Q: How does a nanobody grip a mostly helical surface where acidic side chains lie beside hydrophobic ones and exposed backbone? The target is a DUF2564 domain-containing protein from Bacillaceae, possibly just one domain of it.

Target: MSEPFNDIRQVEMAIKAAQRMVGQATMSMDEDQLKAATDALNQAKKQYQDAVSHATGVDDQFFEFSSELIERIDHQLQEAKE

Starting nanobody: QVQLQESGGGLVQAGGSLRLSCAASGNIPSRSVSGWYRQAPGKEREFVAAILSLGGTLYADSVKGRFTISRDNAKNTVYLQMNSLKPEDTAVYYCASGVWTYWGQGTQVTVSS

Co-folded model of the target and the binder:
């Protein structure tokens, strides 16, 4: 199994999960959901870090876009905790 | 197109500090992802830190709390502040950008006990 192909797919899936959970938590403002959303976002950051460590320059647009998306999700989550 | 030049490496005692700089020649977008890697002799290259498009940071577990990555977009320069250095931090440190289209030539950091 090729690590670069699997890494990109795993990052995409982790970001989508974090987006969904942050969206749910910001609607409910439930404390357990906010914690779960935080964990999902941290997992997405970890997956991103692992994938970028193997990056070769071929997928630079994916990694640039993904970093922006992670940061926007993080901002949304932090605003919900105010 | 874009060349990255590291500086600030050297020999330091354990517990000491160094600040690495990575100056870019050319046009690097202010929102690009940049980072630092290191490689010790006989070992694989290891991720150290990244600064993301909007300024967020990521760190390897082995350096978290001791190293700080930052960026000065006006100077096209990325920094790595390394505190509480350990002999295990001894390596050639490389900066990278454009994930990871552009790489520097490396700067040696040696931490003596």

A: It must satisfy polar groups that lose their water while covering the greasy ones. Initially, the binder's CDR2 meets target Glu71, CDR1 reaches Glu64 and Glu68, and CDR3 lies against Val52, Asp60 and Phe63. Numbering is sequential along each chain, and replacements are always in the binder. All structures and effects on binding here are computed, with none tested experimentally.

Q: With Arg31Ser/Val33Ala/Ser53Ala, is binding tightened or loosened?

A: Greatly loosened, by the prediction, with no reliable pose. The replacements remove Arg31's salt bridge to target Glu68 and Ser53's hydroxyl bonds to Glu64 and Ser67, and shrink Val33 beside Glu64. The starting design remains the reference, the best so far.

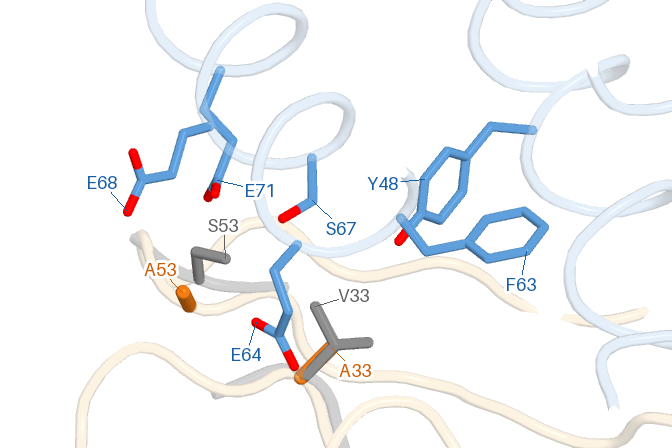
Ser53Ala/Val33Ala laid onto the reference pose near target Glu64, Ser67 and Glu68, with old side chains gray, new ones orange and target residues blue. Throughout, dashed lines are the polar contacts of just the one model drawn; the text follows the consensus of the predictions, so the two can differ.

Q: Does Val33Thr/Leu54Arg make it a weaker binder?

A: Yes, far weaker in the model. Val33 and Leu54 rested against target Glu64 and Glu71. Arginine might seem suited to these acids, but no dependable pose emerges to explain the loss.

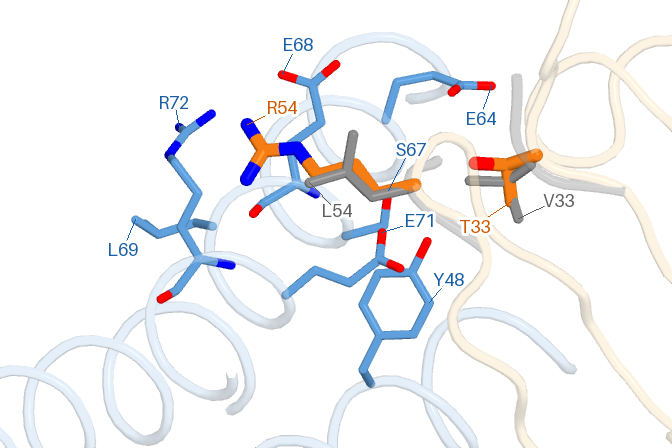
Leu54Arg/Val33Thr laid onto the reference pose near target Glu64 and Glu71.

Q: Is Leu52Tyr/Gly98Asp worth trying?

A: Probably not; binding is predicted to fall steeply, and the pose is uncertain. Tyrosine may crowd Leu52's place against target Tyr48, Ser67 and Glu71, while aspartate in CDR3 could repel Asp60 and Glu64.

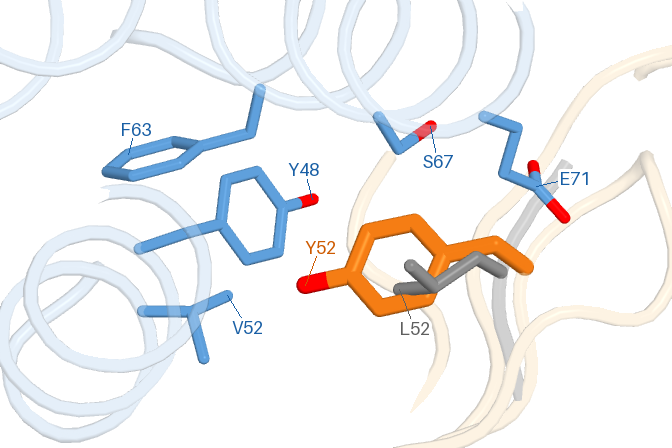
Leu52Tyr laid onto the reference pose near target Tyr48, Ser67 and Glu71.

Q: Arg31Lys/Leu54Phe: good idea or bad for binding?

A: Bad; predicted affinity drops sharply. Lysine keeps the charge that paired with target Glu68, and phenylalanine stays hydrophobic beside Glu71. Shape may matter, but without a trustworthy pose the cause is unclear.

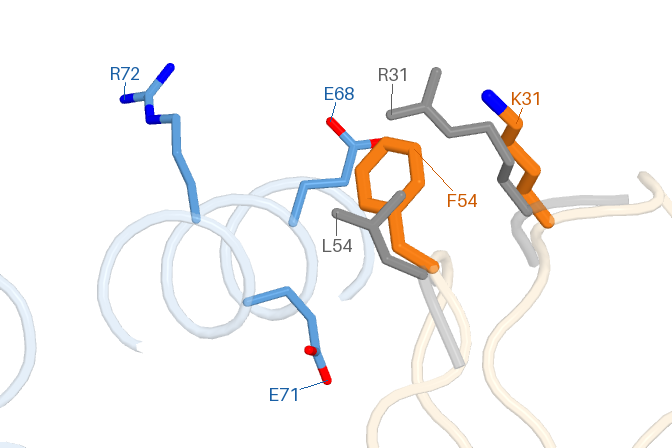
Leu54Phe/Arg31Lys with target Glu68, Glu71 and Arg72.

Q: Does Gly56Ser/Gly98His/Trp100Ile tighten or loosen binding?

A: It tightens it, by the look of the model, and becomes the reference. Ser56 keeps glycine's backbone hydrogen bond to target Glu71 and adds another through its hydroxyl. Ile100 gives up tryptophan's bond to the Val52 backbone, lying along Ala55 to Gly57 and bonding through its backbone to Asp60. His98 only grazes Asp60. Elsewhere, binder Arg45 gains bonds to target backbone, while binder Ser53 loses those to Glu64 and Ser67. No replacement can take sole credit.

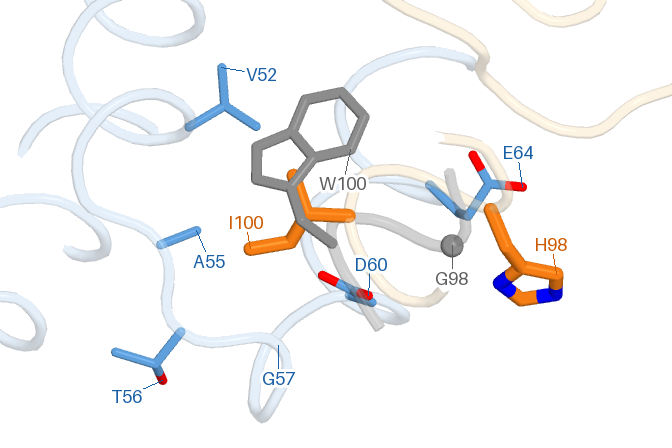
Trp100Ile/Gly98His with target Val52, Ala55, Gly57 and Asp60.

Q: Is the binder weaker with Gly55Pro/Ser56Lys/Leu58Ile?

A: Yes, much weaker, as predicted, and it finds no clear pose. Proline lacks the backbone NH that Gly55 can offer target Glu71, and lysine removes Ser56's hydroxyl. Isoleucine also reshapes the contact with Lys45, Tyr48 and Gln49.

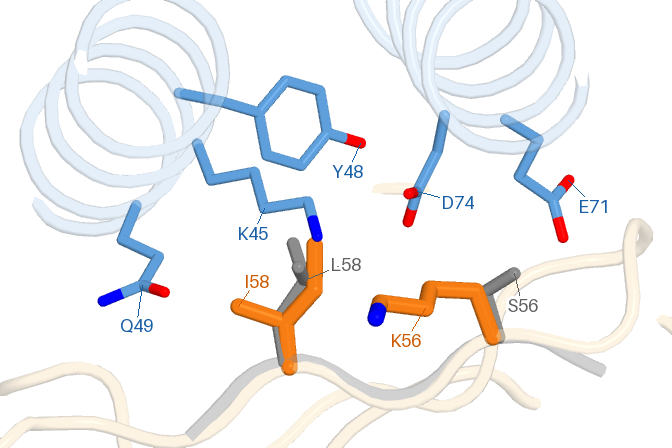
Leu58Ile/Ser56Lys laid onto the reference pose near target Tyr48, Gln49 and Glu71.

Q: Is Leu52Phe/Val99Ile worthwhile?

A: Probably not; a large loss is predicted. Leu52 sat against target Ser67 and Glu71, and Val99 against Asp60, Phe63 and Glu64. Both grow, perhaps too much, though the pose is too uncertain to tell.

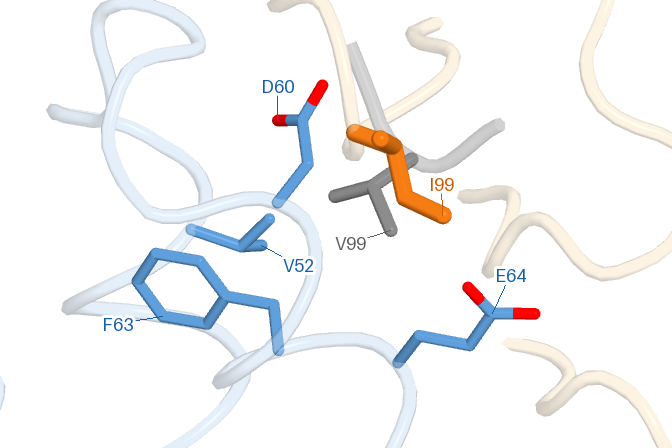
Val99Ile with target Asp60, Phe63 and Glu64.

Q: Good or bad for binding: Arg31Leu/Ser53Arg/Leu54Met?

A: Good; predicted affinity rises, making this the reference. Arg53 keeps serine's backbone bond to target Glu71 and adds a salt bridge to Glu64, a plausible source of the gain. Met54 preserves leucine's contacts with Glu71. Arg31 was by now only brushing Glu64, so leucine's lack of steady contact probably costs little.

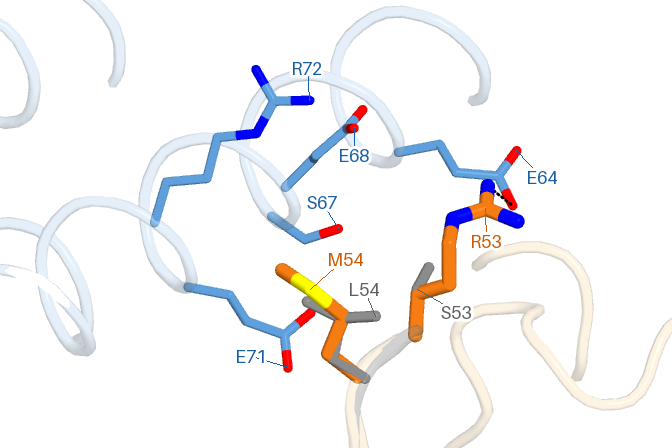
Ser53Arg/Leu54Met with target Glu64, Glu68 and Glu71.

Q: With Leu52Phe/His98Ile/Val99Ile, is binding tighter or looser?

A: Far looser, the model suggests, with no settled pose. His98 hardly reached target Asp60, and replacing it fails to rescue the enlarged pair at 52 and 99.

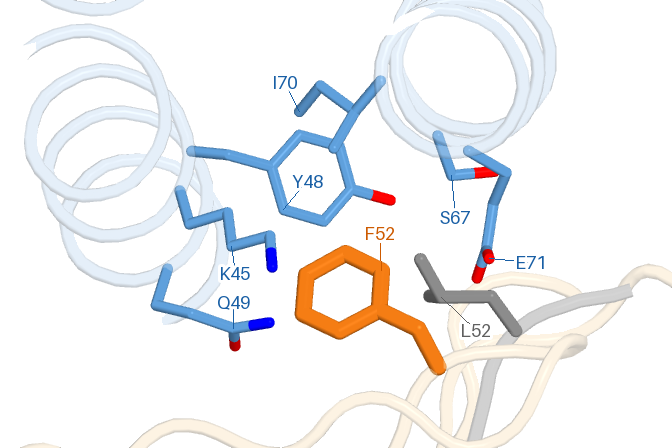
Leu52Phe with target Tyr48, Ser67 and Glu71.

Q: Does Val33Ile/Gly55Lys/Tyr59Gln weaken binding?

A: Yes, it is predicted to, so the reference stands. Ile33 meets target Glu64 more fully than valine did, and Gln59 keeps the backbone bond to Gln49. Lys55, however, loses glycine's backbone bond to Glu71 and forms no salt bridge, which may explain the decline.

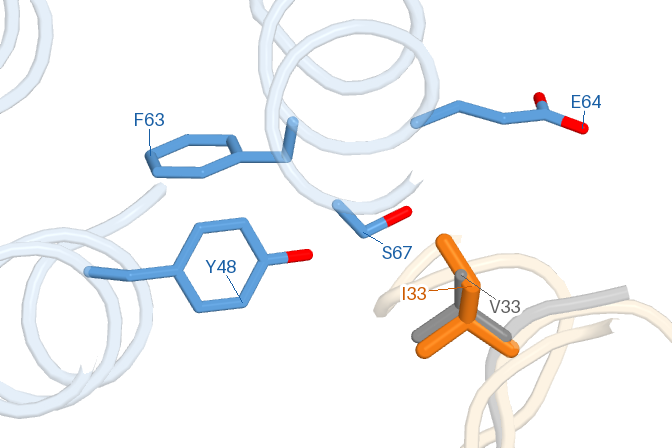
Val33Ile with target Tyr48, Glu64 and Ser67.

Q: What about Val33Ile/Ser56Asn/Val99Glu: worth it?

A: Probably not; computed binding falls a long way, leaving no credible pose. Val33 made only light contact, but asparagine changes the hydrogen bonding offered to target Glu71, and Glu99 would put negative charge between Asp60 and Glu64.

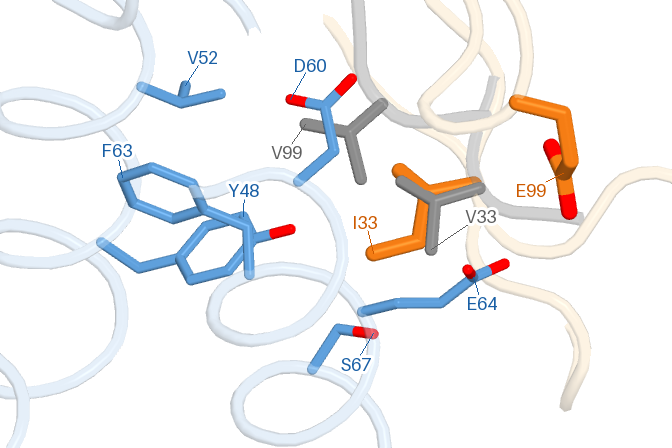
Val99Glu/Val33Ile laid onto the reference pose near target Asp60, Phe63 and Glu64.

Q: Is Ser56Val/Leu58Ser/Ile100Met a good idea?

A: A bad one; expected affinity plunges and the pose is unresolved. Valine cannot make Ser56's side-chain bond to target Glu71, and serine offers Tyr48 little of Leu58's hydrophobic surface. Methionine's effect near Ala55 to Gly57 cannot be separated out.

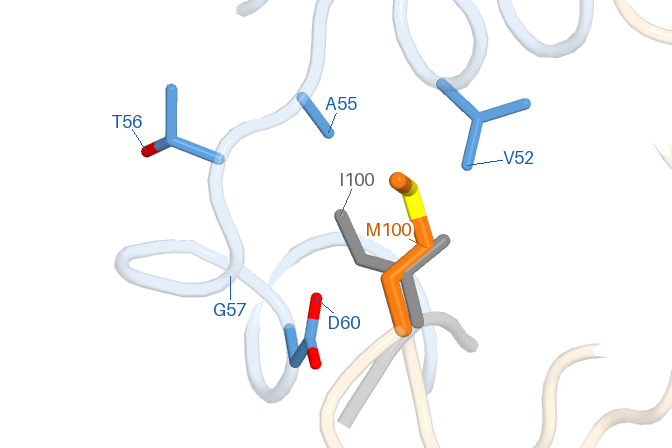
Ile100Met laid onto the reference pose near target Ala55, Thr56 and Gly57.

Q: Tightened or loosened by Ser56Arg/Leu58Gln/Val99Thr?

A: Markedly loosened, going by the model, which cannot place the binder reliably. Polar groups replace hydrophobic contacts with target Tyr48 and Phe63, and arginine may be too long for Ser56's spot beside Glu71.

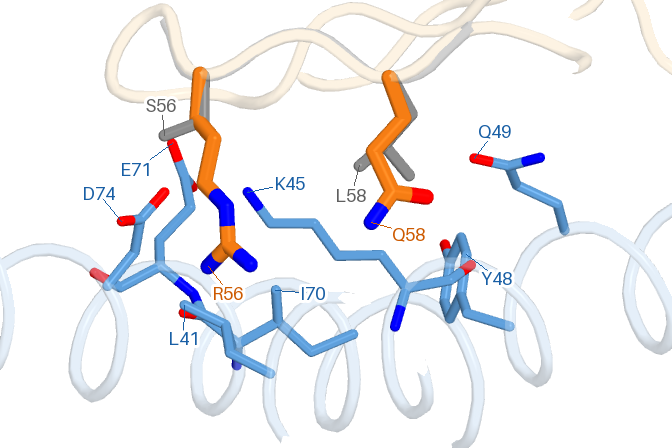
Leu58Gln/Ser56Arg laid onto the reference pose near target Tyr48, Gln49 and Glu71.

Q: Does Arg53Ser/Met54Arg/Ile100Trp give a weaker binder?

A: Yes, a far weaker one is predicted, without a convincing pose. The salt bridge from 53 to target Glu64 is removed, and arginine one position along evidently does not compensate. Tryptophan's own effect near Ala55 is hidden among these changes.

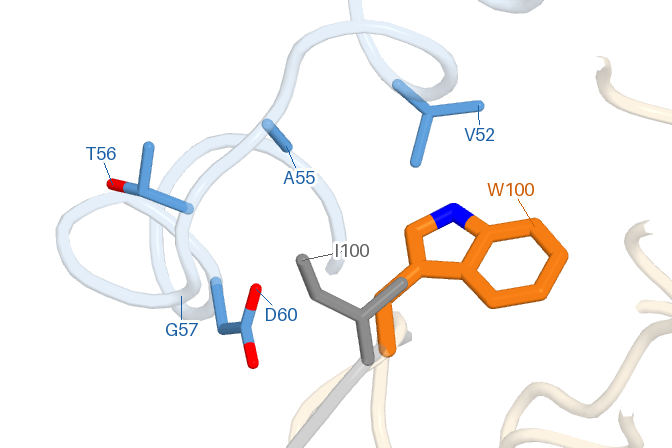
Ile100Trp laid onto the reference pose near target Val52, Ala55 and Gly57.

Q: Would Ser32Ile/Leu52Phe/Tyr59Ser be worth making?

A: Probably not; predicted binding drops heavily and the pose is doubtful. Ser32 only skimmed target Glu64, and Tyr59 bonded to Gln49 through backbone that serine also has. Suspicion falls on Phe52 again, though it never appears alone.

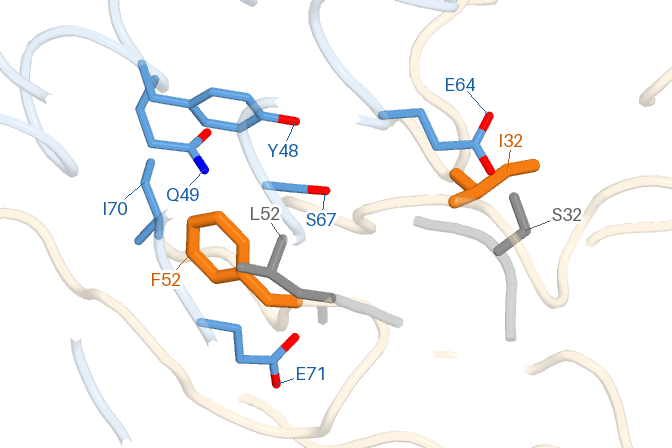
Leu52Phe/Ser32Ile with target Glu64, Ser67 and Glu71.

Q: Ser32Val/Val99Ile/Ile100Arg: good or bad?

A: Bad; modelled affinity falls sharply. Val32 gains contact with target Glu64 as Ile99 loses it. Arg100 bonds to the target backbone at Val52, Ser53 and Ala55, but binder residues 100 and 101 lose their backbone bonds to Asp60, and binder Phe47 loses its bond to target Ser53. The new bonds may not repay those losses and the cost of stripping water from arginine.

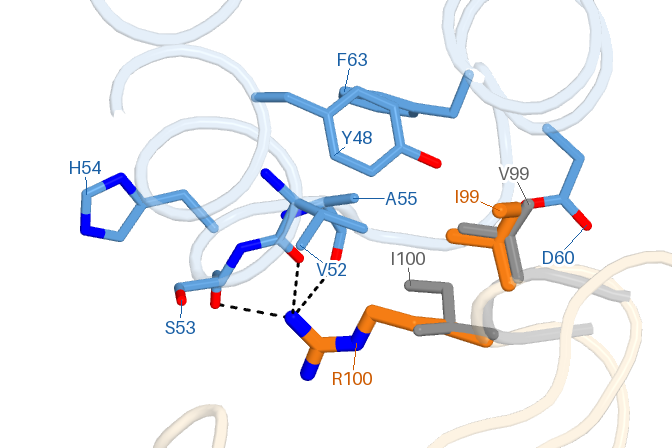
Ile100Arg/Val99Ile with target Val52, Ser53, Ala55 and Asp60.

Q: With Leu31Arg/Ile100Trp, does binding tighten or loosen?

A: It tightens, according to the prediction, giving a new reference. Both starting residues return. Arg31 forms a salt bridge to target Glu68, despite Arg72's like charge nearby. Trp100 forgoes isoleucine's backbone bond to Asp60 but spreads over Val52, Ala55, Gly57, Val58 and Phe63, probably burying more hydrophobic surface. Tryptophan also appeared in the design that lost Arg53, so its surroundings seem to matter.

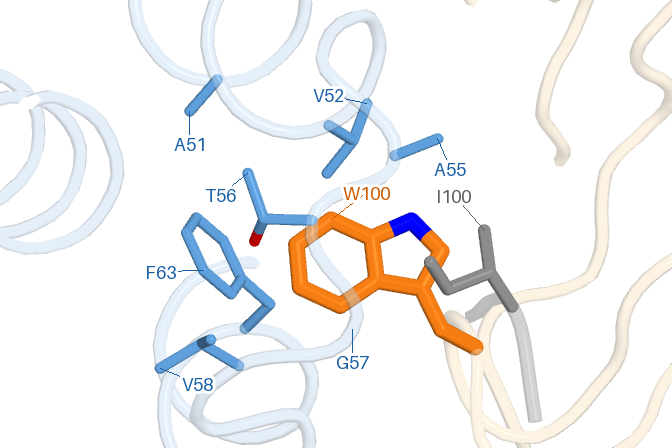
Ile100Trp with target Val52, Ala55, Val58 and Phe63.

Q: Is binding weaker with Arg31Lys/Leu52Tyr/Trp100Tyr?

A: Yes, far weaker in the prediction, and the pose shifts. Lys31 loses the bridge to target Glu68, and Tyr100 leaves tryptophan's hydrophobic patch, scarcely reaching Asp60. Tyr52 bonds to Gln49 and touches Ile70 and Glu71, but gives up leucine's contacts with Tyr48 and Ser67.

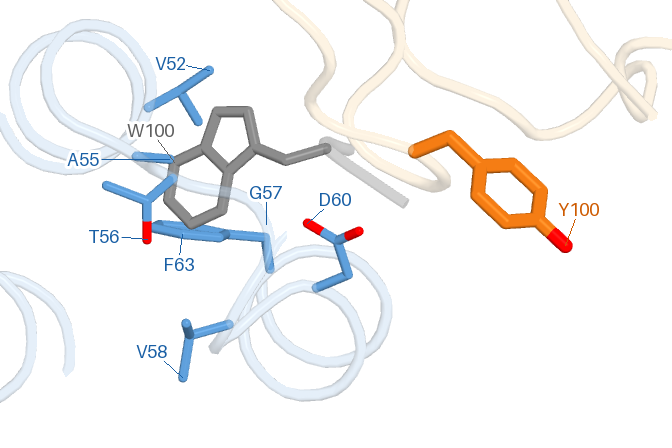
Trp100Tyr with target Val52, Asp60 and Phe63.

Q: Is Ser32Val/Leu58Val/Thr101Phe worth it?

A: Probably not; a steep fall is expected, with no firm pose. Ser32 had little contact to lose, but Val58 shortens the binder's reach toward target Tyr48 and Gln49, and phenylalanine removes Thr101's hydrogen bond to Asp60.

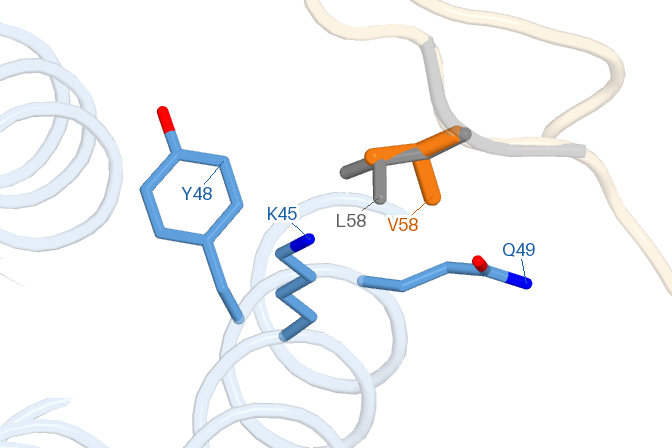
Leu58Val laid onto the reference pose near target Lys45, Tyr48 and Gln49.

Q: Which design is best overall?

A: The one reached with Leu31Arg/Ile100Trp. It differs from the start by Ser53Arg/Leu54Met/Gly56Ser/Gly98His and is predicted to bind far better, with moderate confidence in the interface.

Final nanobody: QVQLQESGGGLVQAGGSLRLSCAASGNIPSRSVSGWYRQAPGKEREFVAAILRMGSTLYADSVKGRFTISRDNAKNTVYLQMNSLKPEDTAVYYCASHVWTYWGQGTQVTVSS

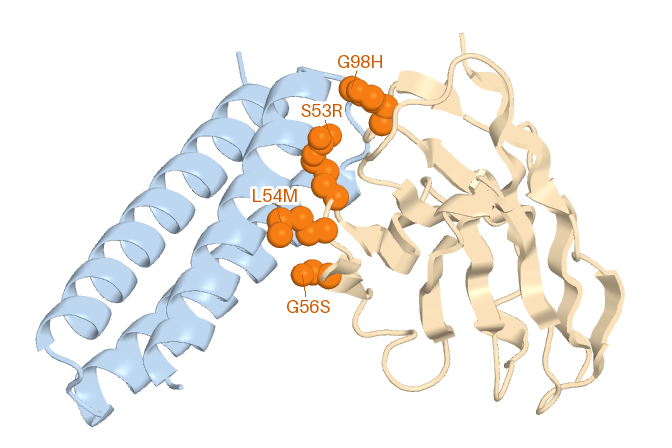
The final complex, target pale blue and binder pale orange, with side chains that differ from the start as orange spheres.

Q: What does this target want from a binder?

A: The predictions favor arginines at binder positions 31 and 53, facing target Glu68 and Glu64, and a CDR2 backbone from 53 to 56 that hydrogen-bonds to Glu71. That stretch does well with leucine or methionine at 54, glycine at 55 and serine at 56. They also favor leucines at 52 and 58 against Tyr48, valine at 99 and tryptophan at 100 around Phe63, and threonine at 101 for Asp60. Framework Tyr37 and Phe47 add contacts around target Val52.

They disfavor aromatics at 52, acids at 98 or 99, and positive charge at 54 to 56, despite the neighboring glutamate. Since every design combined replacements, these preferences are inferences that no single replacement isolates.